Designing a nanobody against LptC

How can one protein grip a strand that mixes aromatic and charged side chains and also offers backbone hydrogen bonds? That is the problem posed by this site on LptC, the periplasmic protein of the LPS export ABC transporter. All structures and binding outcomes here are computed predictions, and none comes from an assay.

Target: MATFSIERFDAQGRPTARLMGEKLRHYPDTDETEIDTVRLIATGEDGRITHATARRAVALGDGTQVRLEGGAKVVSTGAEGDVVQIEGERLIAYLKERRMVADQPVRVRQGGSEFQADALDFDQTQGQLLLHGRVQARLQPRLAPAPRKPG

Starting nanobody: QVQLVESGGGLVQAGGSLRLACIASGRTFRLYDYAWFRQAPGKEREFVAAIDYKDLATYYGESVKGRFTISRDNAKNTVYLQMNRLKPEDTAVYFCAAGGVRQVGTDVIVLSLFWGQGTQVTVSS

Folding the sequences together gives this model.
């Protein structure tokens, strides 16, 4: 069993993101890398730490985008201890923009509340969560912040 | 498949120099980019330098730029890290890795497929 890492380092040589997995397949025509049994850790300048897992990932060679597939699970914890949990069949992480996007049904847990929607956009810099489509929520009365629903 | 063995570490006074070597065994040495990392006790692993197999382009973390030089000798299957003007903060275990390197803006992306066991560098004041 071979384990490998793909890591992003800032100009000072400090790690900002790490992806680990099993079995790596590179496709030269698209410059994409397919990874099995993936784990991702990303740390923002604001102290937000995001962990993600999936059965499979596809990473672009320029390091800007990772698509998590086969049951993606994300836990994002802000510097003040706020936790957002996201689950879906496919999530796309835009690493430079610190965004996570789902274009398929997702479940989200935040502050004891649960949300379901057809799509999601999570801005990790602000901890801002936008849900689209048939949004359904199970809320605790004003004890937890609700995700914003665009338009 | 590549096995990596680092050597050349040791104790040196501040201002001194050391040359680390990473010797690769296996017939695919020339197909990989190589990188050096370091890790001091209680600290996160830090990217130090990397060298591309195609263009021999080099990449350095800002804390070592101008003091360290990475090079490779394909005939000897060896990657070197020349470390000059060493400082106490350079004290760490140094690791080499084989894989790939790509620059994106001011950042680097490093794929590590194989790792060495590391060699200790200690810089006394």
């Amino acid at each position: 069993m071979a384990t490998f890492s793909i890591e992003r380092f800032d100009a000072q040589g400090r790690p900002t993101a790490r992806l680990m997995g099993e079995k790596l397949r590179h496709y030269p025509d698209t410059d994409e890398t397919e990874i099995d049994t993936v784990r991702l850790i990303a740390t923002g300048e604001d102290g937000r730490i995001t962990h993600a897992t999936a059965r499979r990932a596809v990473a672009l060679g320029d390091g800007t985008q990772v698509r998590l597939e086969g049951g993606a699970k994300v836990v994002s914890t802000g510097a003040e201890g706020d936790v957002v949990q996201i689950e879906g069949e496919r999530l796309i992480a835009y690493l430079k923009e610190r965004r996570m996007v789902a274009d398929q049904p997702v479940r989200v847990r935040q502050g004891g509340s649960e949300f379901q929607a057809d799509a999601l956009d999570f801005d990790q810099t602000q901890g801002q969560l936008l849900l689209h489509g048939r949004v359904q929520a199970r809320l605790q009365p004003r004890l937890a912040p609700a995700p914003r629903k665009p338009g | 498949q590549v096995q990596l063995v680092e050597s050349g570490g040791g104790l040196v006074q501040a201002g001194g120099s050391l040359r680390l070597a990473c010797i690769a065994s296996g017939r695919t040495f020339r197909l990989y980019d190589y990188a050096w990392f370091r890790q001091a006790p209680g600290k996160e692993r830090e990217f130090v330098a990397a060298i591309d197999y195609k263009d021999l382009a080099t990449y350095y973390g800002e804390s070592v730029k101008g003091r360290f030089t990475i090079s490779r000798d394909n005939a000897k299957n060896t990657v070197y890290l020349q470390m000059n003007r060493l400082k106490p903060e350079d004290t760490a275990v140094y690791f080499c890795a084989a894989g790939g390197v790509r620059q994106v803006g001011t950042d680097v992306i490093v794929l590590s497929l194989f790792w060495g066991q590391g060699t200790q560098v200690t810089v006394s004041s």

Residues are numbered sequentially along each chain, without an antibody numbering scheme. The nanobody's CDR3 loop lies along target residues F4 to F9, where binder Y108's predecessor-free backbone pattern is simple: V108, V110 and S112 hydrogen-bond to target F9, E7 and S5, respectively. Each round mutates the running best, initially this design, and mutations lie in CDR3 unless noted.

1. I109->S and L113->W replace side chains resting on target R8 and F4, respectively. Is this a gain, a loss or neutral? A large predicted loss, with no reliable pose. Serine may offer too little to arginine's hydrocarbon stem, or tryptophan may be too bulky.

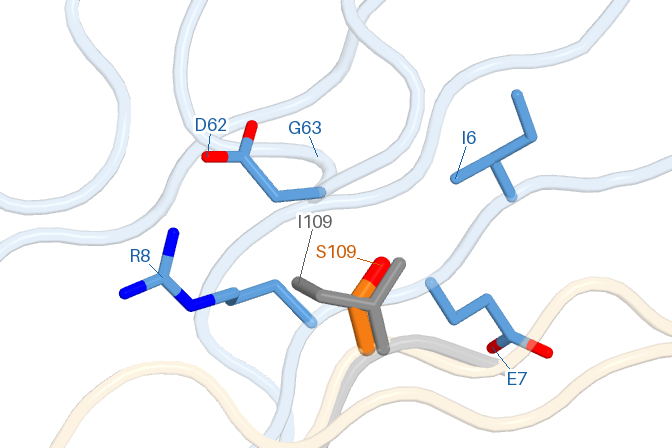
I109->S near target R8 and D62, with the old side chain gray, the new one orange and target residues blue. Throughout, dashed lines are the polar contacts of just the one model drawn; the text follows the consensus of the predictions, so the two can differ.

2. L111->G removes a side chain touching target F4, and S112->N alters a residue backbone-bonded to target S5. Are they deleterious? Yes, severely so in the prediction, which settles on no pose. Glycine gives up nonpolar surface and may loosen the strand.

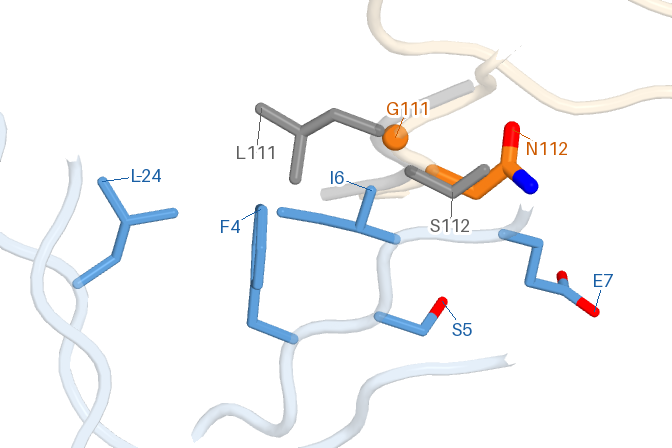
L111->G and S112->N beside target F4, S5 and I6.

3. D107->E lengthens the salt-bridge partner of target R8, while L111->Q and L113->V change leucines against target F4. Do they improve, impair or maintain binding? They likely impair it greatly, leaving the placement uncertain. The charge is kept, so altered reach or poorer cover of target F4 may be responsible.

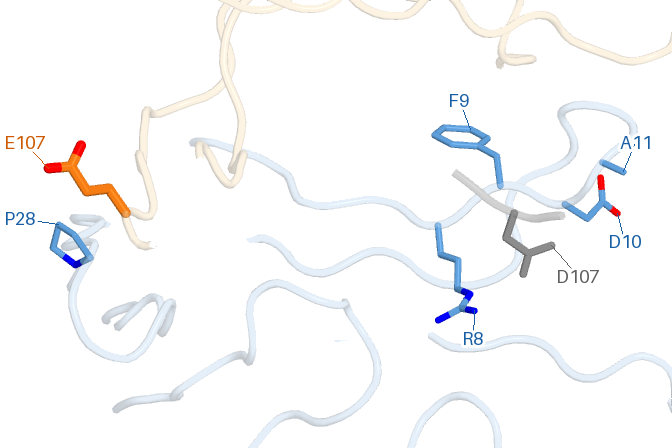
D107->E near target R8 and F9, overlaid on the earlier pose.

4. D107->W replaces that same acid, and L111->D replaces a leucine against target F4. Gain, loss or neutral? A large computed loss, without a convincing complex. Removing a salt bridge and putting charge beside an aromatic ring are both plausible causes.

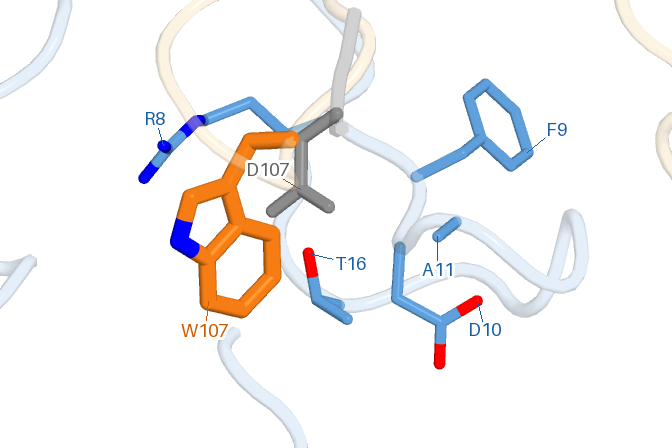
D107->W near target R8, F9 and D10.

5. R102->M replaces an arginine bonded to target D31 and G61. T106->G changes a residue grazing target D10 and A11, and L113->A shortens one touching target F4. Is the set harmful? Yes, the prediction is far worse and gives no dependable pose. Polar bonds and nonpolar bulk go together, so the cause is unresolved.

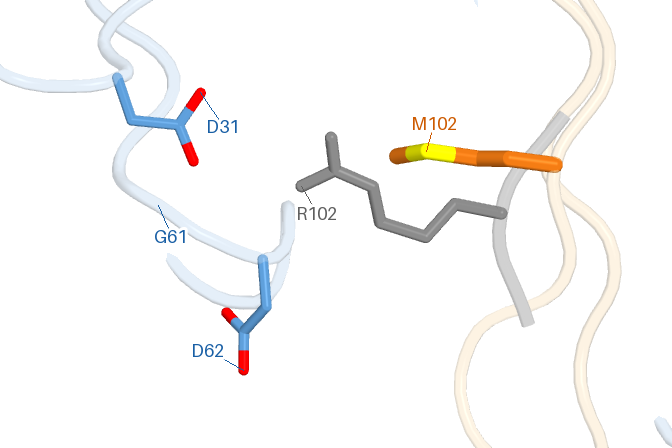
R102->M near target D31, G61 and D62.

6. V108->Y enlarges a residue that leans on target F9 and bonds to its backbone, and L113->I reshapes one against target F4. Is binding improved, impaired or maintained? Likely maintained. Both keep their contacts, suggesting that the new shapes fit, though binder L111 slips off target F4. Neither mutation is kept.

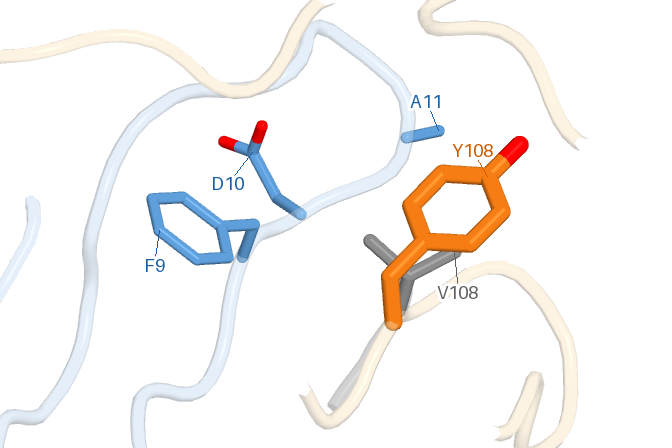
V108->Y beside target F9, D10 and A11.

7. T106->N, D107->N and V108->E alter residues that respectively brush target D10, pair with target R8 and lie against target F9. Which way does binding move? Toward a large predicted loss, with no trustworthy pose. Asparagine cannot form the salt bridge, and glutamate probably suits target F9 poorly.

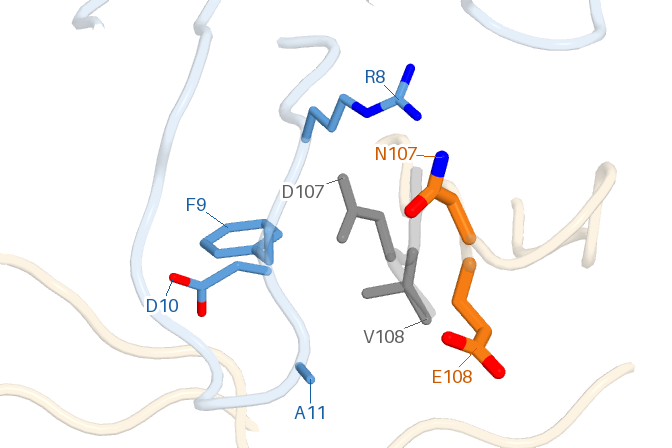
D107->N and V108->E near target R8 and F9, overlaid on the earlier pose.

8. Y53->R and A57->S change CDR2 residues with no lasting target contact. Are they deleterious? Yes, predicted binding is worse. Neither new residue engages the target steadily, but the framework contacts shift: binder E44 pairs with target R18, while binder F47 loses its backbone bond to target G13. Any effect is presumably indirect.

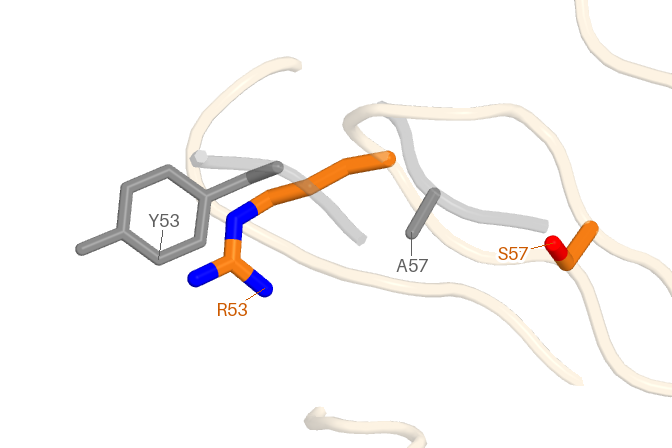
Y53->R and A57->S, with no target residue close enough to draw.

9. L111->Y and L113->S replace the leucines against target F4, and S112->Y replaces the backbone partner of target S5. Does binding improve, suffer or hold? It likely suffers badly, and no clear pose emerges. The new rings may crowd the strand, while serine offers little nonpolar surface.

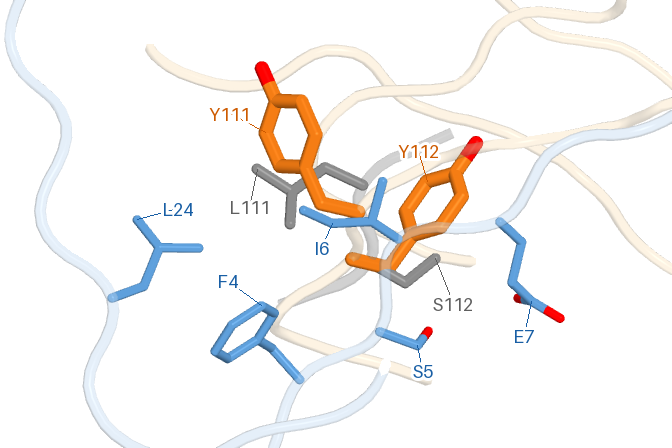
L111->Y and S112->Y near target F4 and S5, overlaid on the earlier pose.

10. I109->A, V110->M and L113->I change side chains touching target R8, F9 and F4, respectively. Gain, loss or neutral? A large predicted loss. A109 only skims target E7 and R8. M110 keeps its backbone bond but, like binder V108, loses side-chain contact with target F9. I113 still meets target F4, so poorer packing at 109 and 110 is the likelier cause.

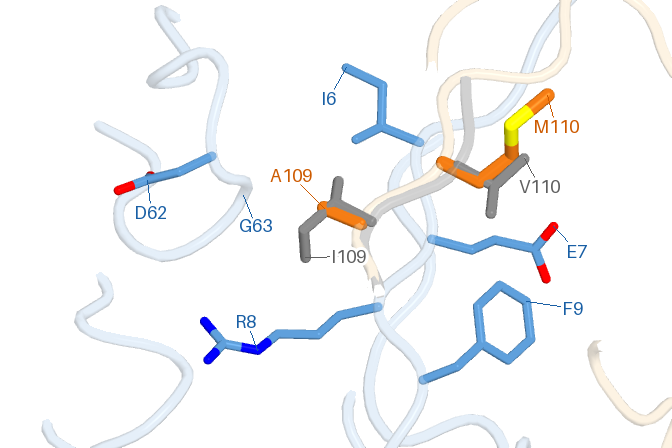
I109->A and V110->M near target E7, R8 and F9.

11. I109->V and L111->S shrink residues against target R8 and F4, and S112->F enlarges the partner of target S5. Is this damaging? Yes, heavily so in the model, which cannot place the binder reliably. The mild valine substitution cannot be judged apart from its drastic companions.

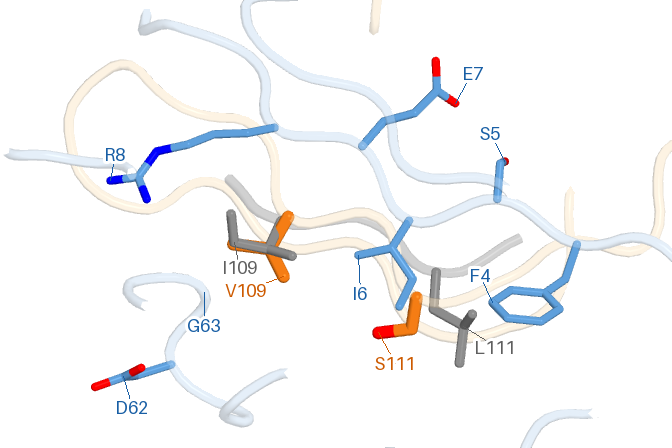
I109->V and L111->S near target F4, I6 and R8, overlaid on the earlier pose.

12. I109->N and L113->D put polar groups where hydrocarbon meets target R8 and F4. Do they improve, impair or maintain binding? They likely impair it sharply, with no settled pose. Burying these groups probably costs more in lost hydration than it repays.

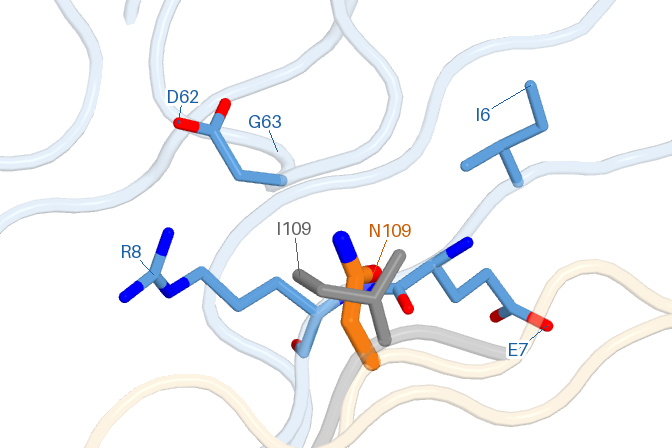
I109->N near target R8 and D62, overlaid on the earlier pose.

13. L56->G changes a CDR2 residue without steady target contact, R102->H replaces the partner of target D31 and G61, and V108->Y enlarges the residue on target F9. Gain, loss or neutral? A predicted gain, and all three enter the running best. The pose shifts: H102 rests on target D62, Y108 keeps its hold on target F9, and G56 makes no steady contact. Binder E44 pairs with target R18 and binder E62 engages target G13 and R14, although binder R45 loses its salt bridge to target E7. The new seating may explain the gain, but no mutation can be credited alone.

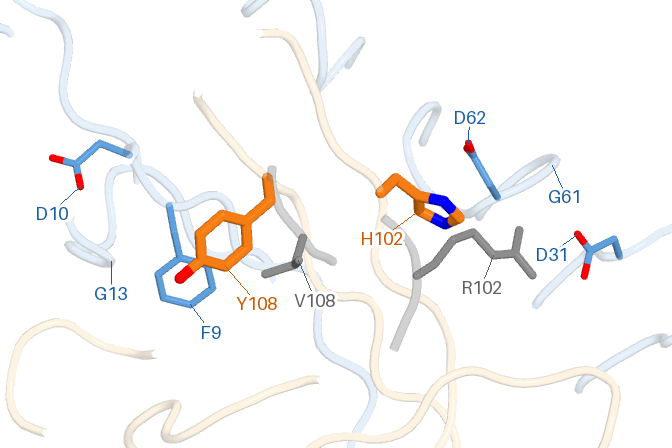
R102->H and V108->Y near target F9, D31 and D62.

14. T106->L changes a residue skirting target D10 and A11, and Y108->V restores valine against target F9. Are they deleterious? Yes, predicted binding falls steeply. L106 remains peripheral, and V108 keeps only the backbone bond. The pose moves, costing binder E62 and K65 contacts with target A11, G13 and R14. Valine reaches target F9 in the starting design, so tyrosine may matter specifically in the newer seating.

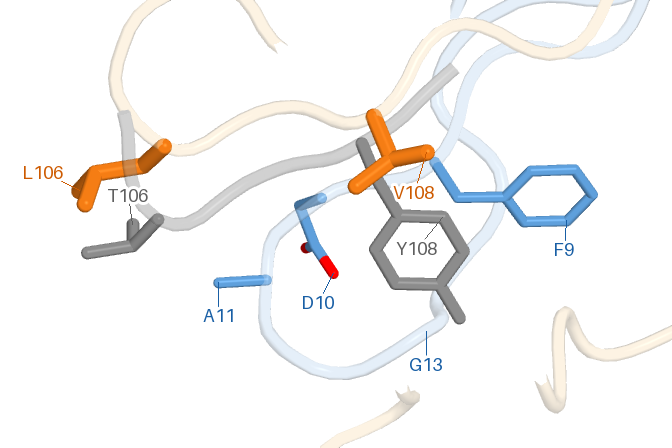
T106->L and Y108->V near target F9, D10 and A11.

15. Y108->Q, V110->I and S112->H alter the backbone partners of target F9, E7 and S5. Is binding improved, impaired or maintained? Likely much impaired, with the pose in doubt. Backbone groups remain available, so the side chains presumably no longer support the pairing.

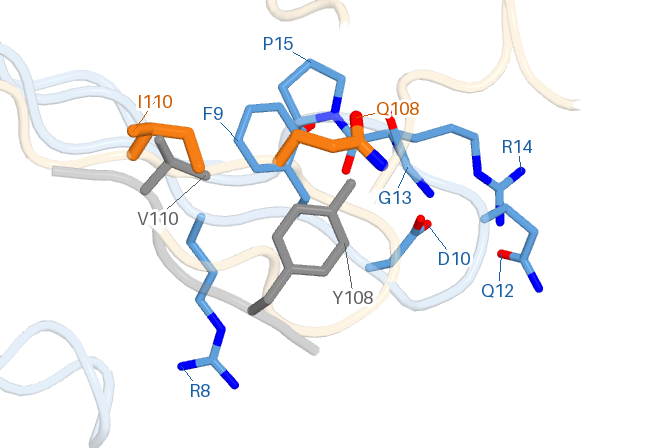
Y108->Q and V110->I near target R8 and F9, overlaid on the earlier pose.

16. Y53->R changes a CDR2 residue without steady target contact, and L113->I replaces a leucine that now touches target F4 and T33 and bonds through its backbone to target K23. Gain, loss or neutral? A large predicted gain, and both are kept. I113 retains target F4 and K23 and trades T33 for H26, while R53 still has no steady partner. Binder H102 adds contact with target T64 and a bond to the D62 backbone, and binder R45 bonds to target A2. Both mutations appear earlier in variants that do not improve, so context seems important, and the contacts do not assign the credit.

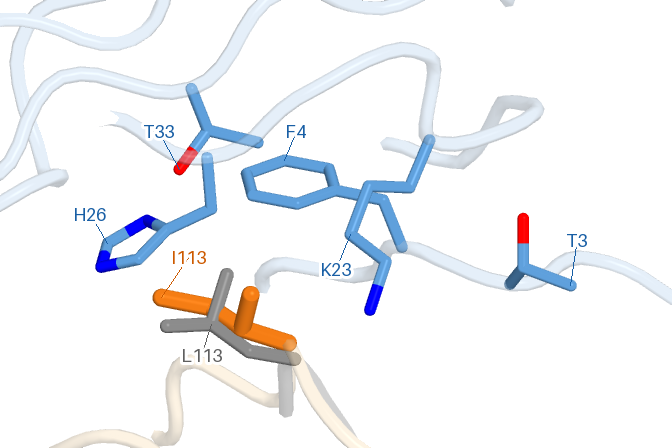
L113->I near target F4, K23, H26 and T33.

The best design overall carries Y53->R, L56->G, R102->H, V108->Y and L113->I. Its interface is modelled with confidence, and its predicted binding is far better than the start's.

Final nanobody: QVQLVESGGGLVQAGGSLRLACIASGRTFRLYDYAWFRQAPGKEREFVAAIDRKDGATYYGESVKGRFTISRDNAKNTVYLQMNRLKPEDTAVYFCAAGGVHQVGTDYIVLSIFWGQGTQVTVSS

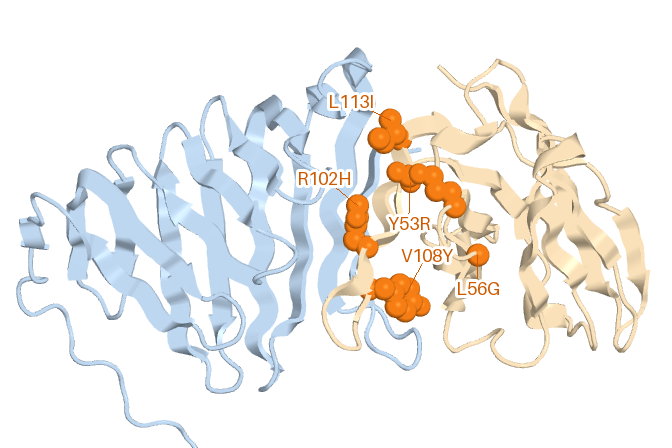
The final complex, with the target pale blue, the binder pale orange and changed side chains as orange spheres.

The predictions favor a CDR3 strand whose positions 108, 110 and 112 pair with the backbone of target F9, E7 and S5. Around target F9, they favor binder Y108 and V110, supported by framework F47, with a small serine at 112. Target R8 is best served by binder D107, which also pairs with target R98, and by the hydrocarbon of binder I109. Target F4 suits aliphatic side chains, leucine at binder 111 and isoleucine or leucine at 113. At the edges, binder H102 meets target D62 and T64, and binder E44 pairs with target R18.

The predictions disfavor replacing D107, shrinking I109, enlarging S112, and putting tiny, polar or aromatic residues at binder 111 or 113. Every round combines mutations, so these preferences are inferred from patterns across variants.